User: The target is a bacterial response regulator receiver protein.

Target sequence: MKIVTFCNIDEKLLDSSFTVESYEETSGEADIAIIDINSIFDFEENKATSCKAKYVSIAVLDDQDDYDAFKNFGIDAWIKHEDLSKINELITVLNKRFLS

Starting nanobody, numbered sequentially along the chain: EVQLVESGGGVVQPGGSLRLSCAASGFTFSSYEMSWVRQAPGKGPEWVSDISSDGSVFLYADSVKGRFTISRDNSKNTLYLQMNSLRPEDTALYYCARDDSPIGDGEYDVSSQGTLVTVSS

Co-folded model of the target and the binder:
Amino acid sequence: MKIVTFCNIDEKLLDSSFTVESYEETSGEADIAIIDINSIFDFEENKATSCKAKYVSIAVLDDQDDYDAFKNFGIDAWIKHEDLSKINELITVLNKRFLS
Amino acid sequence: EVQLVESGGGVVQPGGSLRLSCAASGFTFSSYEMSWVRQAPGKGPEWVSDISSDGSVFLYADSVKGRFTISRDNSKNTLYLQMNSLRPEDTALYYCARDDSPIGDGEYDVSSQGTLVTVSS
């Protein structure tokens, strides 16, 4: 599974079996994109070259106002920044529901 | 006895809004992931949204993202679905379901009977 990041995330939180690349260095074809409020425009500009045609987006939220800013960009899943320790469980669910 | 009871369904015009509620009893609500599922006439069940046990993780089906908002209030043992910008294709029986894990894997062990939402001009 390939993950592309558009925001700074501690890669130690991610399962070591995942291939993790920043959008600036990716070879493309990512299954999952991780973004935040500060990277929404970078994501919009680069998603077609960074991701597979069928990919899943995860938005990391610092507060509820971030949700209101993101909700119209077609984001699949949401996680609060303070709860990023749950990210691997979320990826497992997303793989089953969207990527199976 | 484990029970889930939903309410808030009804008839609404396209572009309208409804808020569904799902009251839980007979179990520790705060320990379970909850989901909304819908079934349109003549179709099979369609997953709508998931929310983790503490509300920190939530996700939506492609057909509803940007329009629906899942939330929960663990102090009231209640799950919510705010549905905005409703379309005729949202017409379905909506029910809530309990997953057997804190982060859902799509396996439900308890579900409610459902509340009908009709979106028609």

Reply: Every structure and effect on binding described here is a computer prediction, not a measurement.

User: What does D50W do to the starting nanobody?

Reply: The modelled interaction gets weaker. The binder's D50, at the edge of CDR2, forms a salt bridge with R97 on a target helix. Tryptophan removes the charge and adds a bulky ring, and the variant cannot be placed reliably on the target. Losing the charge pair is a plausible cause. The starting design remains the incumbent, meaning the best so far and the base for the next substitution.

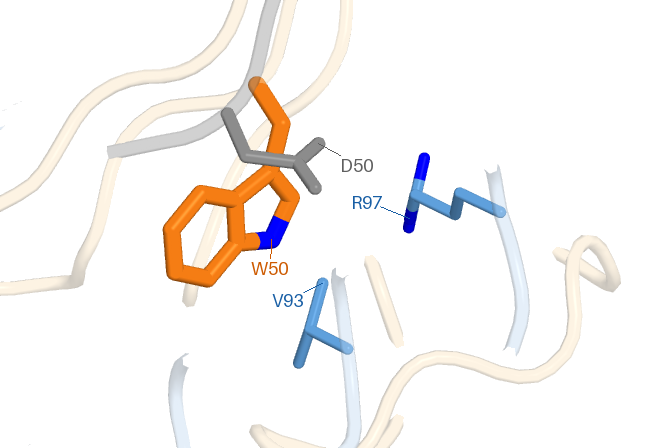
D50W is shown near target V93 and R97, with the old side chain in gray, the new one in orange and target residues in blue. Only one of the repeated predictions is pictured each time, with dashes for its possible hydrogen bonds; the discussion ignores those that don't recur across predictions.

User: What about S56Y, within CDR2?

Reply: S56Y is predicted to destabilize the complex. The binder's S56 makes a backbone-to-backbone hydrogen bond with target K80, rests against K80 and D83, and hydrogen-bonds to D83 and K86. The tyrosine variant has no dependable pose, so it is only an inference that the ring suits this polar patch less well than a small hydroxyl. S56 stays.

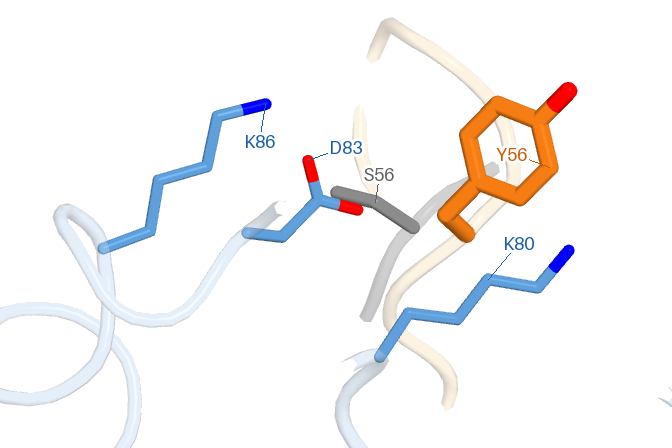
S56Y is shown with target K80, D83 and K86.

User: How does F58Q fare?

Reply: It weakens the modelled interaction and is dropped. At the end of CDR2, the binder's F58 lays its ring against target L61, Y67 and W78, while its backbone pairs with that of W78. With glutamine, the binding arrangement is uncertain. A flexible, polar amide is probably a poor match for this hydrophobic cluster.

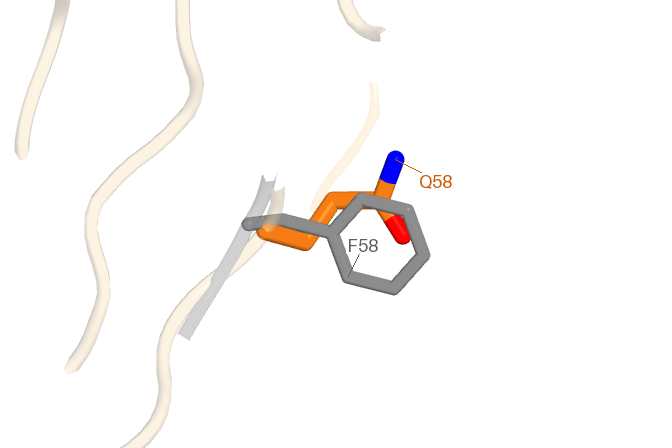
F58Q is shown with the earlier binder overlaid on the new pose, and no target residue lies near enough to be drawn.

User: What happens with D105G in CDR3?

Reply: The modelled interaction gets stronger. The binder's D105 only grazes target K96, whereas G105 forms a backbone hydrogen bond with that helix residue. An aspartate near a lysine looks attractive, but this one makes no salt bridge, and removing it may let the loop's main chain approach the helix. The D105G variant becomes the incumbent.

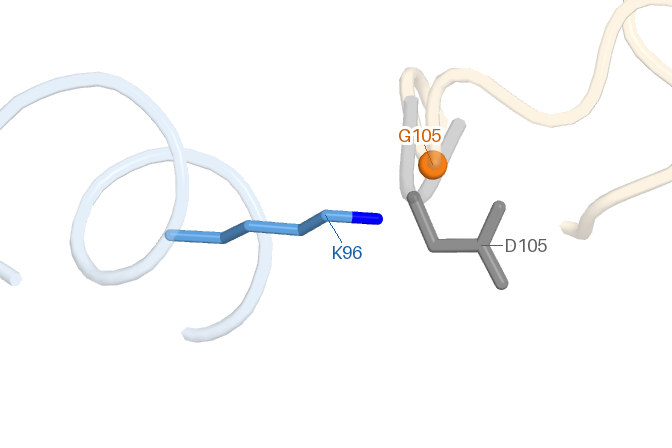
D105G is shown beside target K96.

User: And D54N, in CDR2?

Reply: This substitution is predicted to stabilize the complex. The binder's D54 has a salt bridge with target K86 but also sits near the like charge of target D83. Neutral N54 only brushes D83, and both the salt bridge and the hydrogen bond from binder S56 to K86 disappear. Relief from repulsion seems to outweigh those losses. D54N joins D105G in the incumbent.

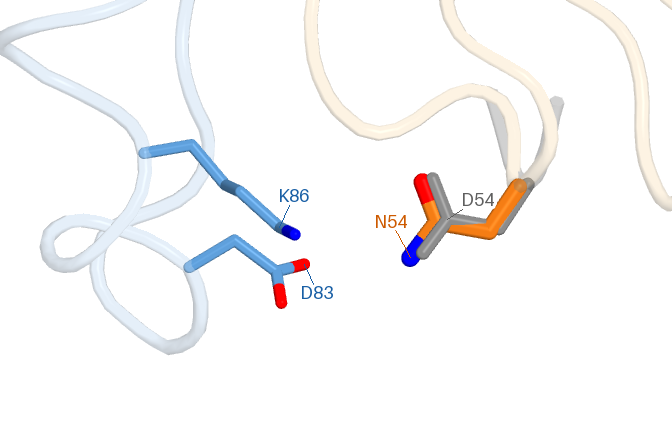
D54N is shown with target D83 and K86.

User: What does F58H do?

Reply: The modelled interaction becomes much weaker, so the incumbent stands. No trustworthy pose emerges to compare with the fit of F58 against target L61, Y67 and W78. Histidine is aromatic but smaller and more polar than phenylalanine, which suggests that having a ring is not enough for this patch.

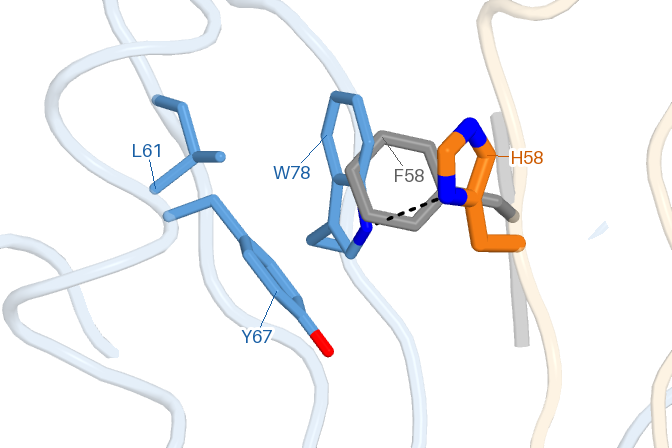
F58H is shown among target L61, Y67 and W78.

User: Suppose D50S and F58Q come together?

Reply: The pair is predicted to destabilize the complex greatly, and neither is kept. It removes both the charge that pairs with target R97 and the ring that meets target L61, Y67 and W78, and the binder's placement is unresolved. F58Q is unfavorable alone in the starting design, but the share due to D50S cannot be separated.

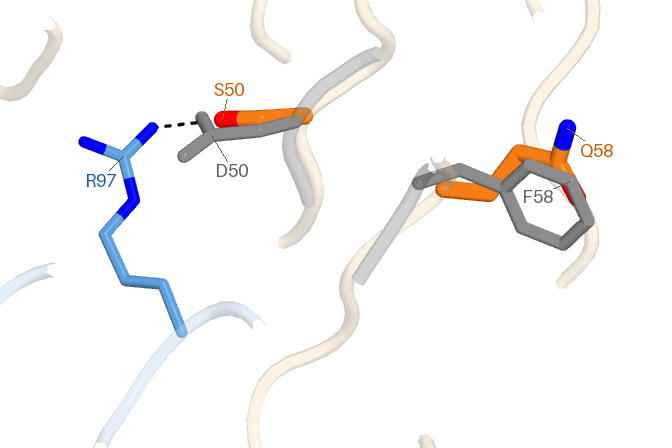
D50S and F58Q are shown with target R97, with the earlier binder overlaid on the new pose.

User: How does S56L compare with the incumbent?

Reply: Its modelled interaction is weaker. L56 keeps the backbone bond to target K80 and touches K80, E82 and D83, but it cannot replace serine's hydrogen bond to D83. Elsewhere, binder Y60 gains contact with target Y67, while binder F58 loses target L61, binder K65 loses its packing against target D76, and binder T69 loses its hydrogen bond to Y67. A greasy side chain among charged residues may shift the neighboring segment. S56 is retained.

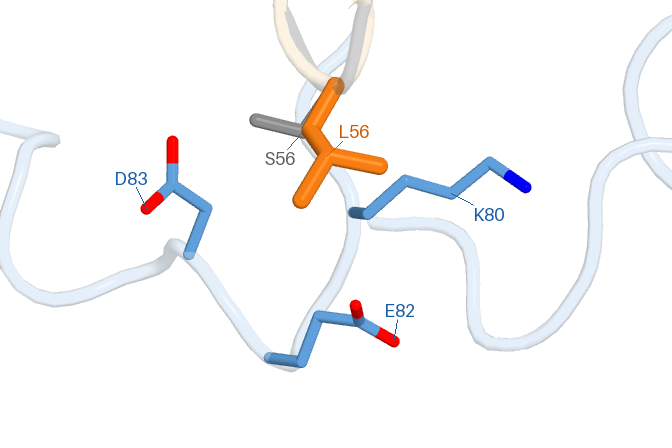
S56L is shown with target K80, E82 and D83.

User: What does F58Q do alone, now that D54N and D105G are present?

Reply: Here it is predicted to destabilize the complex severely, and it is set aside. The ring that lies against target L61, Y67 and W78 is gone, and again the model finds no convincing arrangement. The carried substitutions apparently cannot compensate for that hydrophobic packing.

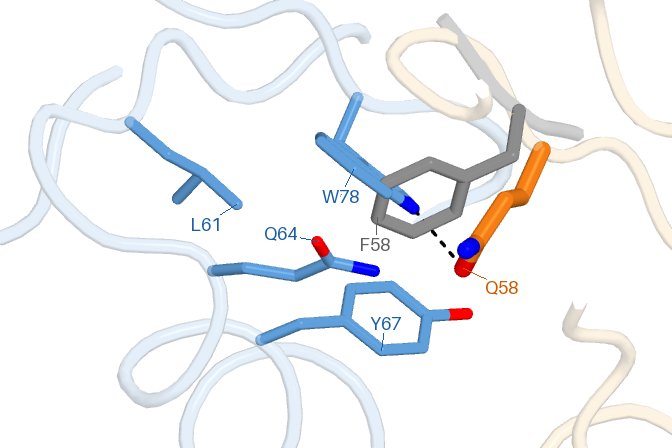
F58Q is shown with target L61, Q64, Y67 and W78.

User: What about E33G with V57I?

Reply: Together they strengthen the modelled interaction. Binder position 33, in CDR1, has no persistent target contact as either residue. In CDR2, V57 touches target I79 and L90, and the slightly larger I57 keeps both while reaching K86. Binder Y60 also gains contact with target Y67, as binder T69 loses its hydrogen bond there. Fuller packing by isoleucine is a reasonable explanation, but neither substitution is isolated, so neither gets the credit. Both enter the incumbent.

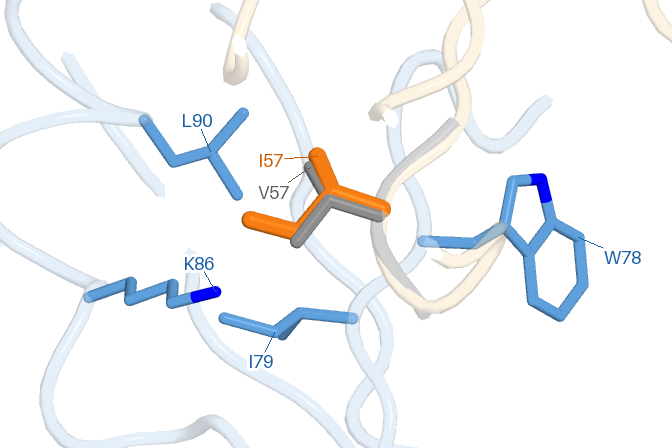
V57I is shown with target W78, I79, K86 and L90.

User: How does F58L turn out?

Reply: The modelled interaction gets far weaker. L58 preserves the backbone bond and packing with target W78 but no longer reaches L61 or Y67. Binder L59 picks up target L90, and binder N54 loses a hydrogen bond that it makes to target D83 in the incumbent. Hydrophobicity alone seems insufficient, since spanning this cluster probably takes phenylalanine's broad, flat ring. F58 stays.

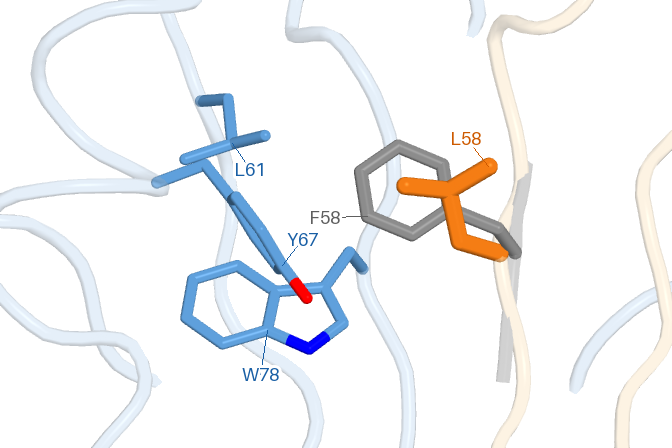
F58L is shown with target L61, Y67 and W78.

User: And G105A?

Reply: The predicted stability of the complex is essentially unchanged. A105 retains the backbone hydrogen bond to target K96 and settles against V93, K96 and R97, while binder L59 also gains contact with V93. There appears to be room for a methyl group, though the added contacts bring no clear benefit. The incumbent keeps G105.

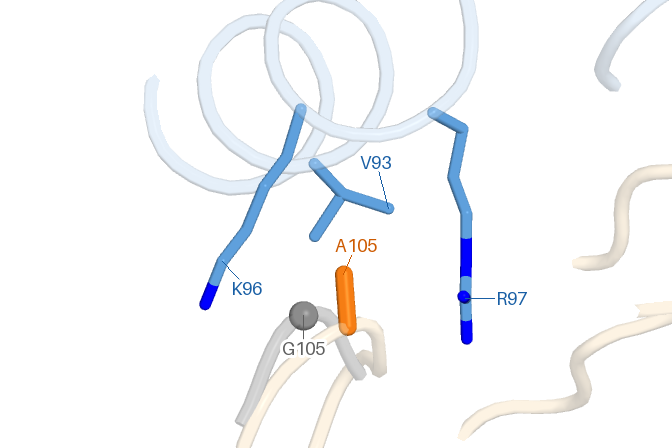
G105A is shown with target V93, K96 and R97.

User: What about G104R, next door in CDR3?

Reply: G104R is predicted to destabilize the complex and is not carried forward. G104 scarcely meets target V93, whereas R104 makes a backbone hydrogen bond to target K96, so the contacts do not explain the result. Possible costs are the loss of glycine's flexibility or the added positive charge near target K96 and R97.

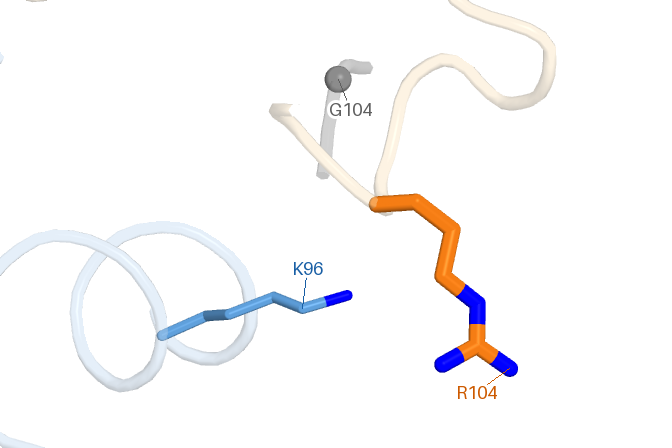
G104R is shown with target K96, with the earlier binder overlaid on the new pose.

User: What is the effect of D50Y?

Reply: It makes the modelled interaction much weaker. The salt bridge to target R97 vanishes, and Y50 finds no lasting partner. Binder T69 regains its hydrogen bond to target Y67, and binder G104 gains a backbone bond to R97. However, binder I57 loses target L90, binder Y60 loses Y67, and binder G105 loses its bond to target K96. This rearrangement seems a poor exchange for the charge pair, and D50 stays.

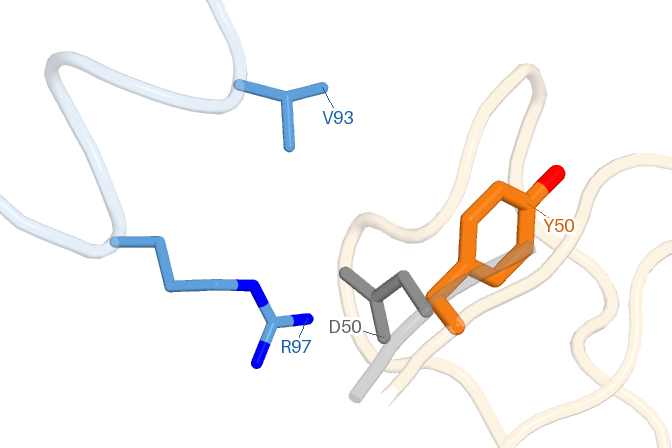
D50Y is shown with target V93 and R97.

User: How do D50M and G55Q do together?

Reply: A large destabilization of the complex is predicted, leaving the incumbent in place. M50 gives up the salt bridge with target R97 and makes no consistent contact. Binder position 55, in CDR2, only skims target K80 before and after. The missing charge is the likelier cause, in line with the other D50 variants, although replacing a loop glycine may have its own cost.

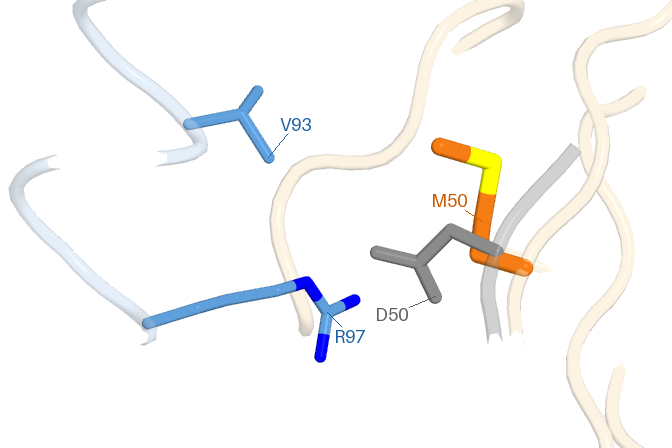
D50M is shown with target V93 and R97.

User: What about N54K with I57M?

Reply: The modelled interaction stays about as strong. K54 loses asparagine's hydrogen bond to target D83 and sits near the like charge of target K86. M57 holds target I79 and K86 but not L90. Binder L59 gains target V93, while binder F58 loses target L61. These mostly unfavorable-looking changes do not explain the even result, and one substitution could be masking the other. Neither is adopted.

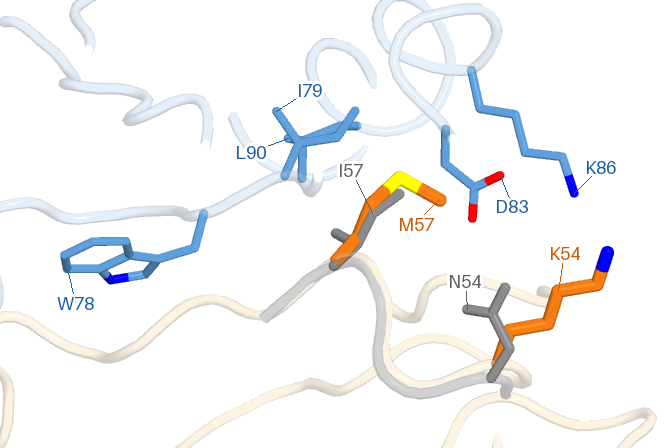
N54K and I57M are shown with target W78, I79, D83, K86 and L90.

User: And S56E with F58V?

Reply: This pair weakens the modelled interaction sharply, and the incumbent is unchanged. With no credible pose, any explanation is tentative. Glutamate puts a negative charge where serine hydrogen-bonds to target D83, and valine is probably too short to span target L61, Y67 and W78. Either or both could be responsible.

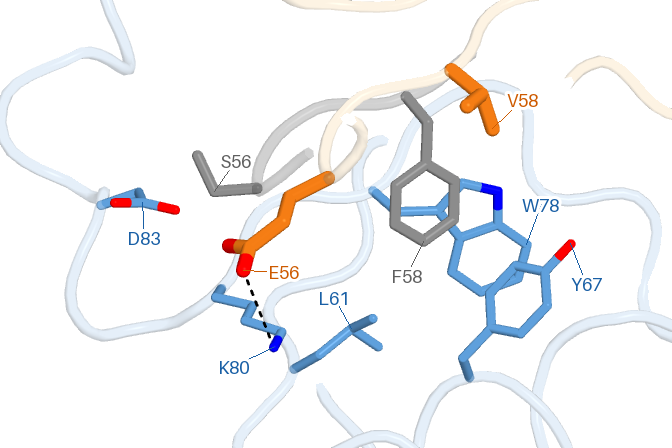
S56E and F58V are shown with target L61, Y67, W78, K80 and D83.

User: Which design comes out best overall?

Reply: The variant carrying E33G, D54N, V57I and D105G ranks highest. Its modelled interaction is much stronger than the starting design's, and its interface is predicted with confidence.

Final sequence: EVQLVESGGGVVQPGGSLRLSCAASGFTFSSYGMSWVRQAPGKGPEWVSDISSNGSIFLYADSVKGRFTISRDNSKNTLYLQMNSLRPEDTALYYCARDDSPIGGGEYDVSSQGTLVTVSS

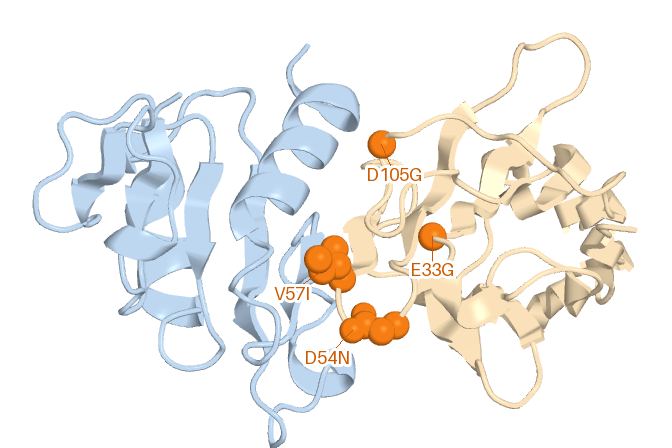
The whole final complex is shown with the target in pale blue, the binder in pale orange and the side chains that differ from the start as orange spheres.

User: What does this target want from a binder?

Reply: The predictions favor backbone pairing along the target's D76 to K80 segment, with binder S56, F58 and Y60 bonded to target K80, W78 and D76, respectively. Position 58 calls for a large, nonpolar ring against target L61, Y67 and W78, as glutamine, histidine and leucine all fall short. Position 50 favors aspartate opposite target R97, and every variant lacking it fares worse. At 56, small, polar serine is preferred to leucine or tyrosine.

Around that core, the predictions favor neutral asparagine over aspartate at 54, near target D83, and a hydrophobic residue such as isoleucine at 57, against target I79 and L90, though the evidence at 57 comes only from paired substitutions. In CDR3, they favor glycine over arginine at 104, and glycine or alanine at 105 with a backbone bond to target K96.

Other contacts in the final model are untested by substitution: binder W47 with target R97 and F98, binder K65 with target G74 and D76, binder I103 with target E89 and V93, and binder Y108 with target R97. The clearest things to avoid, according to the predictions, are removing the charge at 50, making 58 smaller or more polar, and adding bulk at 56.